Q: What surface of the target, the transcriptional regulator MraZ from a Gemmatimonadota bacterium, does this 76-residue minibinder cover?

Target: MSGLLGRHEFQIDAKGRVSLPSAFRRVVSAEPMVLLQWQPTHLELFPCETWTDIQKNLLTHRRAKKDGGAYLRRITASAVEVEPDAHGRIRIPGWLREQAGLGDSVLFIGALDRIELWHPDRFEEQLRTGQEDDDDFAAQIFG

Starting binder: SSEFEQRLAMFRALLARLAELKRAIQTASPEDRPAYFQMYNQVKSVAVRMAYILMRMKRERGGDGGDDDDDDADNQ

This is the structural model for those sequences.
């Protein structure tokens, strides 16, 4: 199995900091990562290398579509660089935490080439309620 | 084969599709690249969720509701 996988739940402290799971810290580079909201349900934390690829694709999208500038601005407006501190914690800005519906804890989900940050209840709900649609999608990929 | 094995095969196929899409993004024209990029993200999301469903199924099959833990690092 390659890529980031695993689930870890940590509390957010009074300063908005939360431990980045050690399992993930061991496999990401020392370069700053990018935290942003791609979808309303969660935050995404991109290792540097993955973010470089994402940026290239976003710039291509901007040039290929009439409204690509608005699309790019929407995605990048929430982007912040984060870097674990000496204690292995990252800071989640309060506005981003609120915008993503995160509570007092964060569920970190390894998502192959990136890390997702979820409210735990929302992740579990997505697994329970979306399974049939995902199975149908996977069948189309095979078929 | 069992439902677990069928879902595992689907998961592996989704991973293979991700590798194909990543290569396609690198070589696609600027006009085509956004569609490949959108599909890549969609396939990734499904693959990720299927991985966690598989992990849950493994626990339910191997778990006896006690302290035994068979969801170790291999993610079987």
């Amino acid at each position: 199995m390659s890529g980031l996988l695993g689930r870890h739940e940590f509390q957010i402290d009074a300063k908005g900091r939360v431990s980045l799971p050690s399992a993930f810290r061991r496999v990401v580079s020392a370069e700053p990562m990018v935290l942003l909201q791609w979808q309303p349900t969660h935050l995404e934390l991109f290792p540097c290398e993955t973010w470089t690829d994402i940026q290239k694709n976003l710039l291509t999208h901007r040039r290929a579509k009439k409204d690509g500038g608005a699309y790019l601005r929407r995605i990048t407006a929430s982007a912040v660089e984060v870097e674990p501190d000496a204690h292995g914690r990252i800071r989640i800005p309060g506005w981003l935490r609120e915008q993503a519906g995160l509570g007092d804890s964060v569920l970190f989900i390894g998502a192959l080439d990136r890390i997702e940050l979820w409210h735990p209840d929302r992740f579990e709900e997505q697994l329970r309620t979306g399974q049939e649609d995902d199975d149908d999608f996977a069948a189309q990929i095979f078929g | 084969s069992s439902e677990f094995e069928q879902r595992l095969a689907m998961f592996r196929a989704l991973l293979a599709r991700l590798a194909e899409l990543k290569r396609a993004i690198q070589t696609a024209s600027p006009e085509d690249r956004p569609a490949y990029f959108q599909m890549y993200n969609q396939v990734k999301s499904v693959a990720v969720r299927m991985a966690y469903i598989l992990m849950r199924m493994k626990r339910e099959r191997g778990g006896d509701g006690g302290d035994d833990d068979d969801d170790d690092a291999d993610n079987q």

A: It covers a largely hydrophobic surface with charged borders: the target's C-terminal helices around Phe123 and Phe137, the strands and turn from Ile109 to Glu116, the helix around Ile54, and the stretch near Gly6. The binder's second helix makes most of the contacts, helped by its first. All structures and binding outcomes here are computed predictions, not measurements.

Q: With N41E, is binding to the target tightened or loosened?

A: Tightened, by the look of the prediction. Asn41, on the binder's second helix, hydrogen-bonds to target Arg114. Glutamate turns that into a salt bridge and also rests against target Trp38, so a negative charge probably suits this spot. This variant becomes the baseline, the design on which further replacements are made and judged.

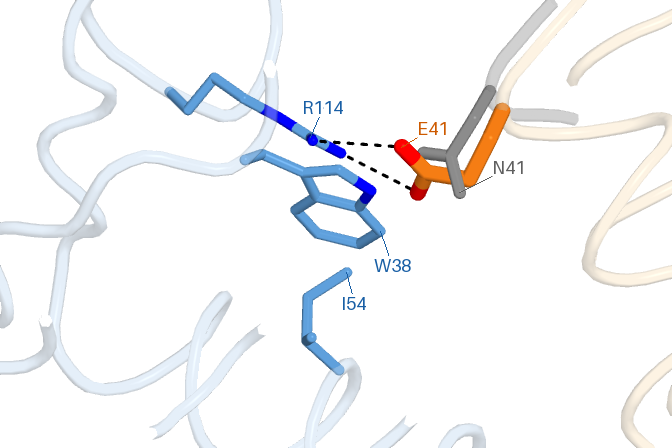
N41E is shown near target Trp38 and Arg114, with the old side chain gray, the new one orange and target residues blue. Here and below, any dashes link polar atoms that lie close in one sampled model; the text goes by what most predictions agree on, which may be fewer bonds.

Q: Would swapping the baseline for A13E+Y40F+A47K+R49K improve our hit?

A: No, it's a large predicted setback, with no reliable placement of the binder. In the baseline, binder Ala13 meets target Phe142, Tyr40 hydrogen-bonds to target Asp113, Ala47 grazes target Leu112, and Arg49 pairs with target Asp134. Putting charges beside hydrophobic residues or removing the tyrosine hydroxyl could hurt, but no replacement can be singled out.

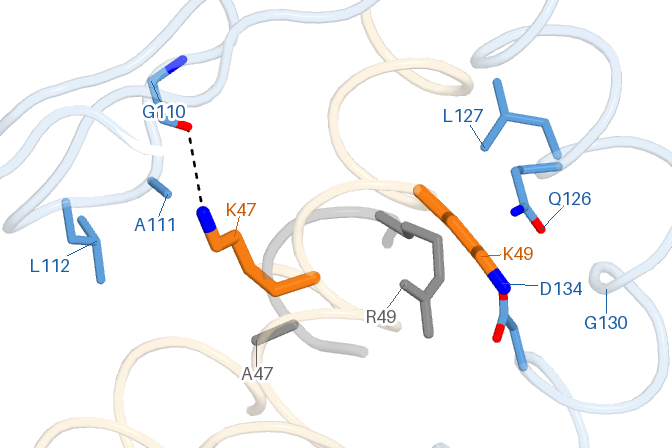
R49K and A47K are shown with target Leu112, Leu127 and Asp134.

Q: Does binding survive Q42R intact?

A: Yes, it is predicted to stay intact. Glutamine and arginine both lie against target Phe137 from the second helix, and the added charge finds no partner. The baseline keeps Gln42.

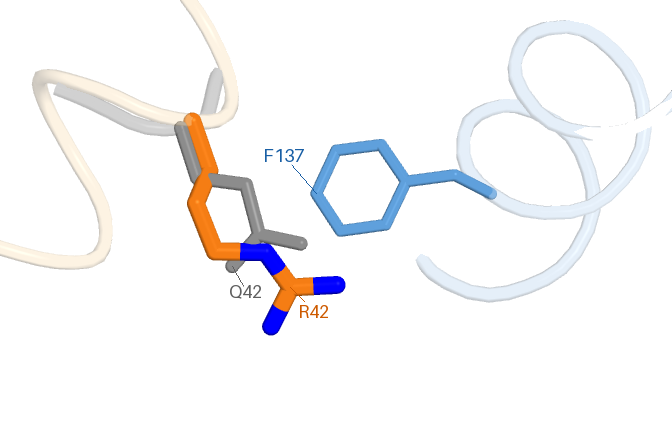
Q42R is shown beside target Phe137.

Q: Should I prioritize A73V when choosing which binders to make?

A: There's no particular reason to, as expected binding is about unchanged. Ala73, in the binder's acidic tail, touches target His8, while valine holds no lasting contact. That touch seems to contribute little.

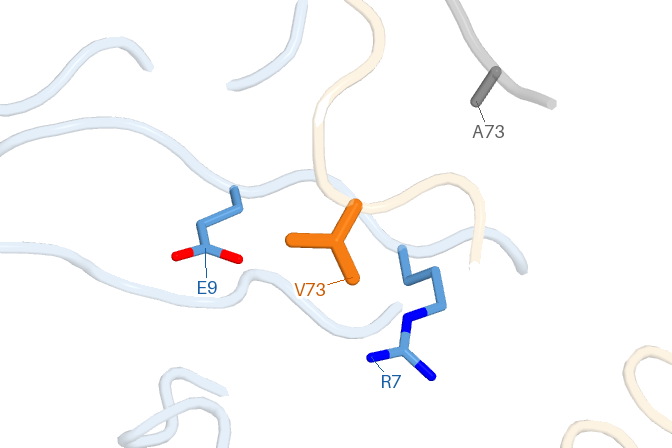
A73V is shown near target Arg7 and Glu9, with the old binder laid onto the new pose.

Q: Does K44R tighten or loosen binding?

A: It tightens it, as modelled. In the baseline, Lys44 on the second helix lies against target Arg114 despite their like charges. Arginine does too, but adds a hydrogen bond to the backbone of target Ala111 and a salt bridge with target Glu116. Its longer reach and extra hydrogen-bond donors plausibly help. The baseline is now N41E+K44R.

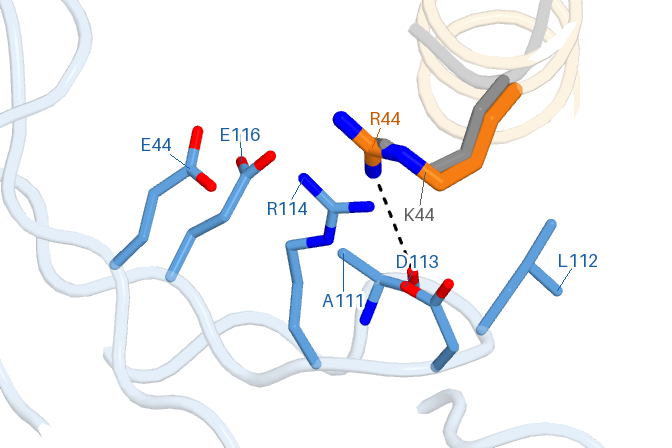
K44R is shown with target Ala111, Arg114 and Glu116.

Q: Would trading that baseline for F11M+L14K+P34L+V48S be an improvement?

A: No, the prediction is a major setback. Binder position 11 stays off the interface, Lys14 only brushes target Ala138 where leucine sat firmly, and Ser48 loses valine's contact with target Leu112. Binder Leu34 meets target Tyr71 in place of Thr60 and His61. The whole binder shifts, gaining some contacts but losing polar links to target Asp113 and Asp135. Making hydrophobic positions polar may contribute, though the effects can't be separated.

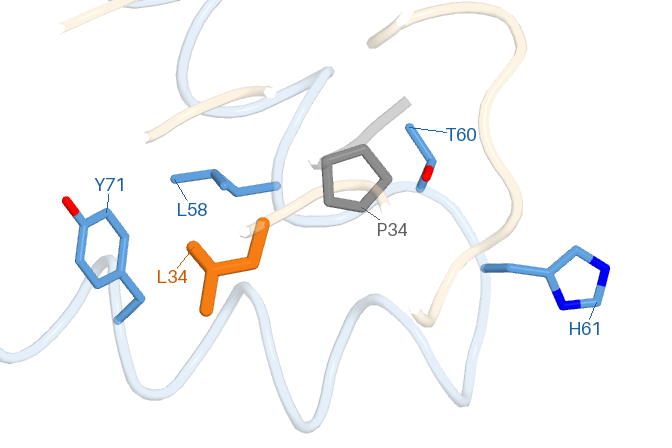
P34L is shown with target Thr60, His61 and Tyr71.

Q: Does binding come through R7K intact?

A: Yes, according to the prediction. On the binder's first helix, lysine keeps arginine's salt bridge with target Asp135 but drops its contact with target Gln131, while binder Arg44 picks up target Leu112. Either positive side chain seems adequate, and the baseline stays.

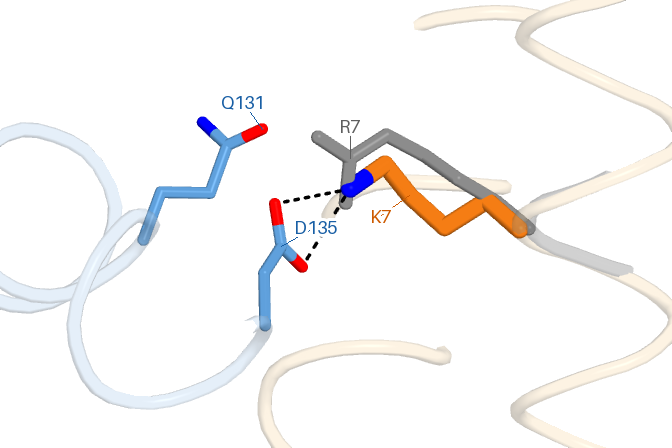
R7K is shown with target Gln131 and Asp135.

Q: Does R7W+F37S+Y52H+R56F deserve priority?

A: No, deprioritize it, because computed binding falls sharply. Binder Trp7 cannot form the salt bridge with target Asp135, and Ser37 gives up phenylalanine's seat among target Trp38, Ile54 and Leu58. Binder His52 keeps some of tyrosine's neighbours but loses its hydrogen bonds to the backbone of target Gly6 and Gly110. Binder position 56 loses only glancing contacts. Several apparent anchors go together, so their shares are unclear.

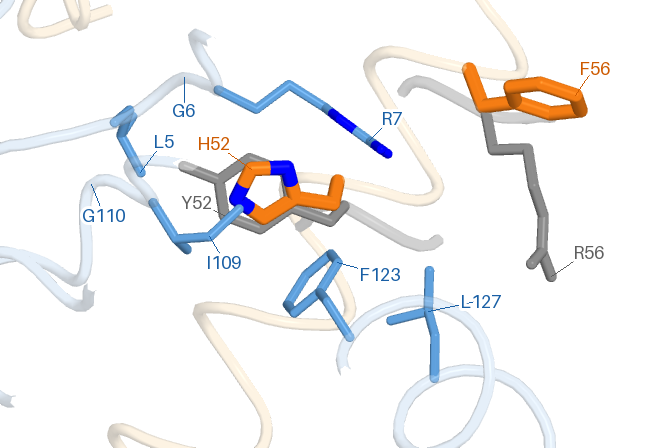
Y52H and R56F are shown with target Gly6, Gly110, Phe123 and Leu127.

Q: With F37K alone, is binding tighter or looser?

A: Looser, going by the prediction. Phe37, early in the second helix, nestles among target Trp38, Ile54, Asn57 and Leu58, and lysine retains only Asn57. This mostly nonpolar patch apparently prefers a ring to a flexible, charged chain. A new contact between binder Arg44 and target Leu112 doesn't compensate.

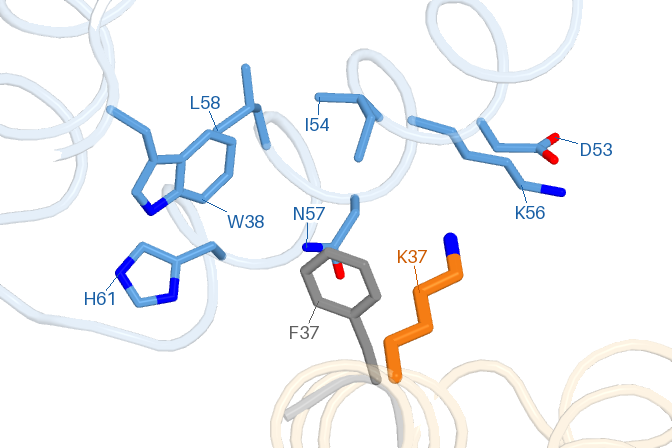
F37K is shown with target Trp38, Ile54, Asn57 and Leu58.

Q: Would swapping the baseline for the I53V variant improve our hit?

A: No, it's modelled as a lateral change. Late in the second helix, valine reaches target Gln131 as isoleucine does, so the extra carbon looks dispensable. The baseline keeps Ile53.

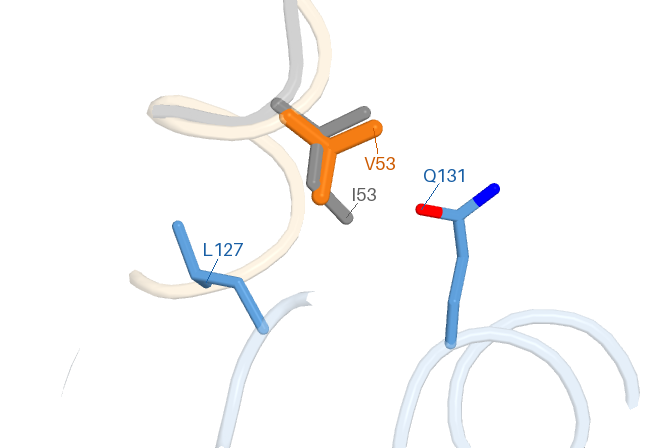
I53V is shown with target Leu127 and Gln131.

Q: Does binding survive M10S+Y40R+R44Q+A47S intact?

A: Yes, predicted binding holds about level. Binder Ser10 loses most of methionine's contact with target Ala138 and Phe142. Binder Arg40 trades the hydrogen bond to target Asp113 for a salt bridge with target Asp53. Binder Gln44 loses the bridge to target Glu116, but keeps the backbone bond to Ala111 and removes the like charge beside Arg114. Binder position 47 still skims target Leu112, and binder Leu14 gains target Phe137. Gains and losses may cancel, and nothing is carried forward.

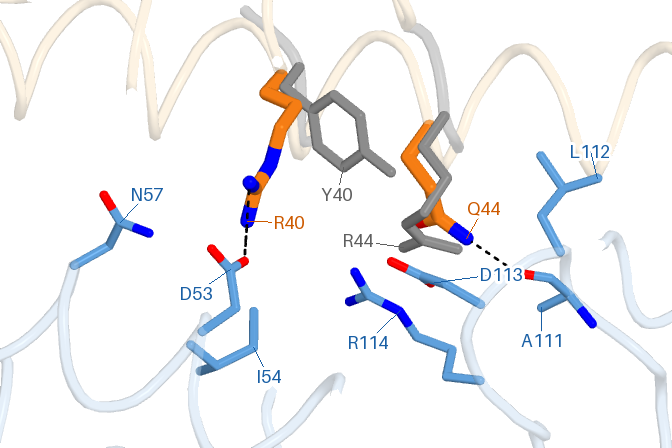
R44Q and Y40R are shown with target Asp53, Ala111, Asp113 and Arg114.

Q: Should I put R7F+R44T+R49H+Y52L high on my list?

A: No, move it down. Expected binding drops steeply, and no trustworthy arrangement of the complex emerges. The three replaced arginines form the baseline's salt bridges with target Asp135, Glu116 and Asp134, and leucine lacks the hydroxyl that binder Tyr52 offers the target backbone. Removing all this together is probably too much.

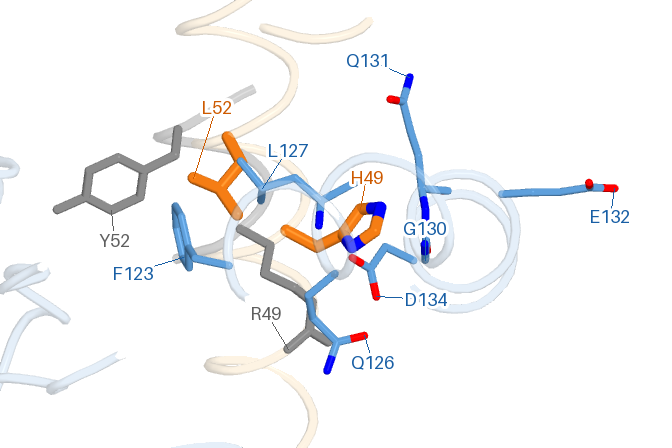
Y52L and R49H are shown near target Phe123, Leu127 and Asp134, with the variant laid onto the earlier design's pose.

Q: Is binding tightened or loosened by Q38V?

A: Seemingly neither, in the prediction. Both side chains only graze target His61 from the second helix, which suggests a peripheral position. The baseline keeps Gln38.

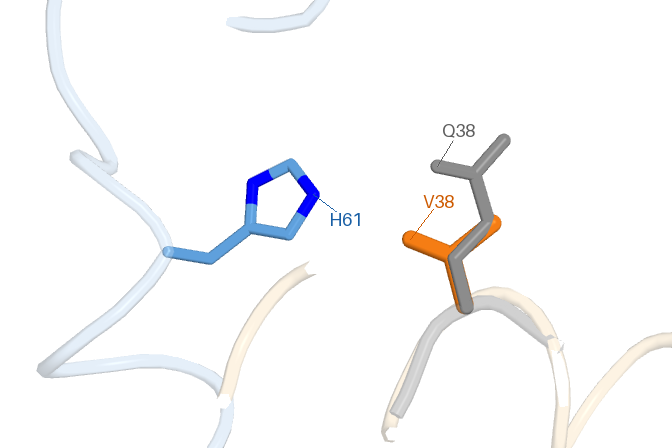
Q38V is shown beside target His61.

Q: Would moving to R17K improve on the baseline?

A: No, it's computed to be a sideways step. Arg17 on the first helix leans on target Phe142, and lysine reaches both Ile141 and Phe142. The added contact brings no evident benefit, so arginine stays.

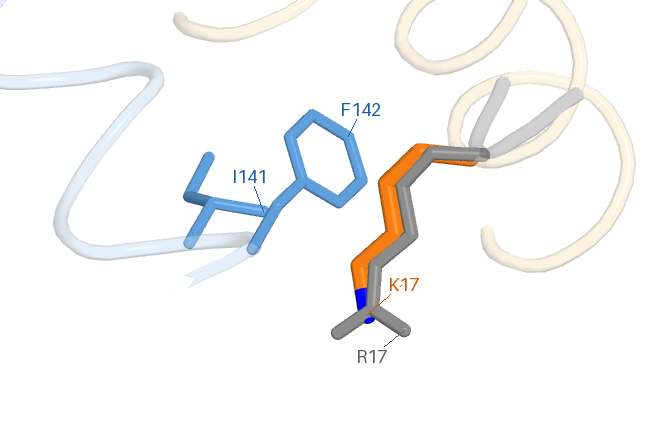
R17K is shown with target Ile141 and Phe142.

Q: Does binding stay intact with A13K+P34F+M50Y+A51Y?

A: Yes, and it is predicted to improve. Binder Lys13 keeps alanine's contact with target Phe142. Binder Phe34 lies against target His61 and Tyr71, where proline met Thr60 and His61. Two marginal binder positions become engaged: Tyr50 rests on target Asp134 and hydrogen-bonds to Asp135, while Tyr51 covers target Leu5, which binder Tyr52 and Met55 release. Binder Arg44 gains target Leu112, though Glu41 nears the like charge of target Asp113. The rings plausibly fill out the interface, but credit belongs to the set, and all four join the baseline.

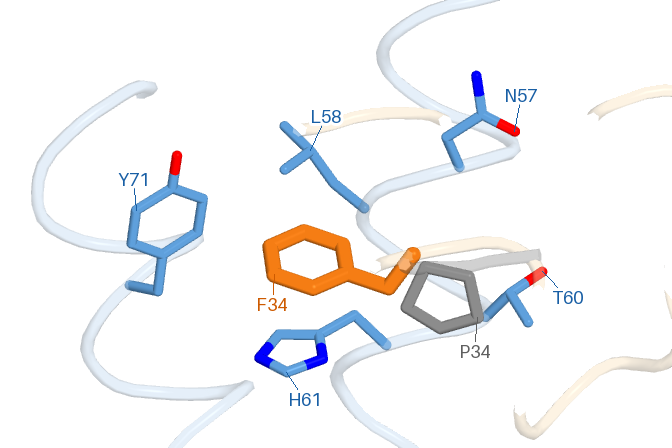
P34F is shown with target Thr60, His61 and Tyr71.

Q: Should I prioritize R44H on that baseline?

A: Not especially, since modelled binding is about the same. Histidine loses the salt bridge with target Glu116, but keeps the backbone bond to Ala111, adds a hydrogen bond to Asp113 and avoids the like charge beside Arg114. Binder Met39 also lets go of target Phe137. Arginine, glutamine and histidine all share that backbone bond, so it may matter more than charge. The baseline keeps Arg44.

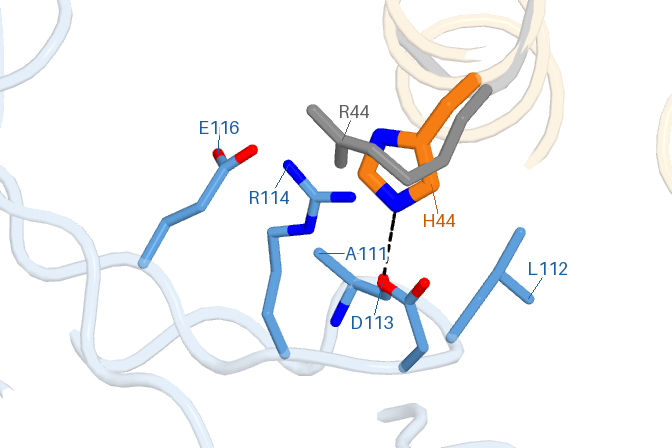
R44H is shown with target Ala111, Asp113, Arg114 and Glu116.

Q: With R17Y+V48A+Y52K+D74E, is binding tightened or loosened?

A: Greatly loosened, by the look of the prediction. Binder Tyr17 gains target Ile141 and Phe142, where this baseline's arginine has no stable contact, and Glu74 in the tail newly brushes target Phe10 and Ser19. Binder Ala48 loses target Leu112. Binder Lys52 keeps tyrosine's backbone hydrogen bonds, but puts a charge among target Ile109, Phe123 and Leu127. Despite small gains elsewhere, polar links to target Asp53, Asp113 and Glu116 disappear. The buried charge and the smaller side chain at 48 are plausible causes, though neither is isolated.

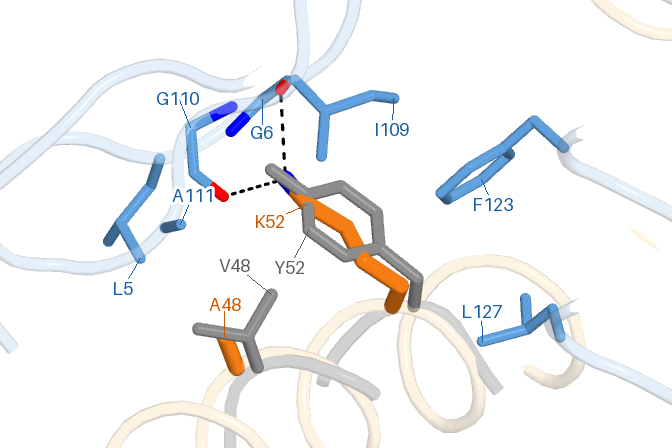
Y52K and V48A are shown with target Gly6, Ile109, Ala111 and Phe123.

Q: Which design comes out best overall?

A: The one carrying A13K+P34F+N41E+K44R+M50Y+A51Y. It is predicted to bind far better than the start, with a confidently modelled interface.

Its sequence: SSEFEQRLAMFRKLLARLAELKRAIQTASPEDRFAYFQMYEQVRSVAVRYYYILMRMKRERGGDGGDDDDDDADNQ

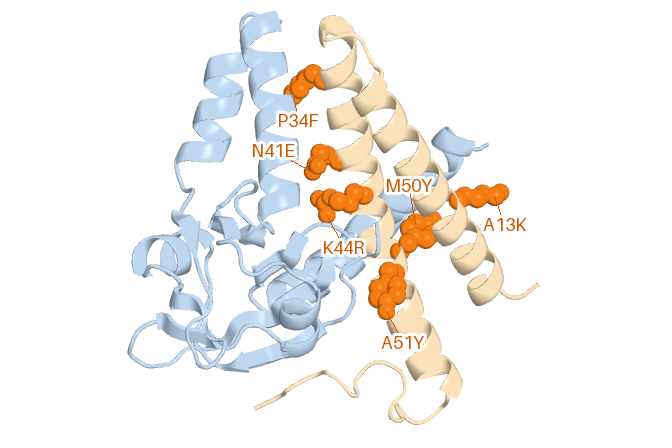
The whole final complex is shown with the target pale blue, the binder pale orange and the side chains that differ from the start as orange spheres.

Q: So what does this target want from a binder?

A: The predictions favor a second helix with hydrophobic anchors and matched polar groups. Single replacements give the clearest lessons: an acid at binder position 41 facing target Arg114, a side chain at 44 that hydrogen-bonds to the backbone of target Ala111, and phenylalanine over lysine at 37, beside target Ile54.

Grouped replacements suggest, less firmly, aromatic rings at binder positions 34, 50 and 51, Val48 against target Leu112, and Tyr52, whose ring meets target Ile109 and Phe123 while its hydroxyl can reach the backbone. The modelled contacts also favor positive residues at binder positions 7 and 49, opposite target Asp135 and Asp134, and nonpolar cover for target Phe137, Ala138 and Phe142.

Binder positions 17, 38, 42, 53 and 73 tolerate the single replacements tried, without gain. The predictions argue against putting charges into the hydrophobic patches, shrinking the anchors, or stripping several salt bridges at once.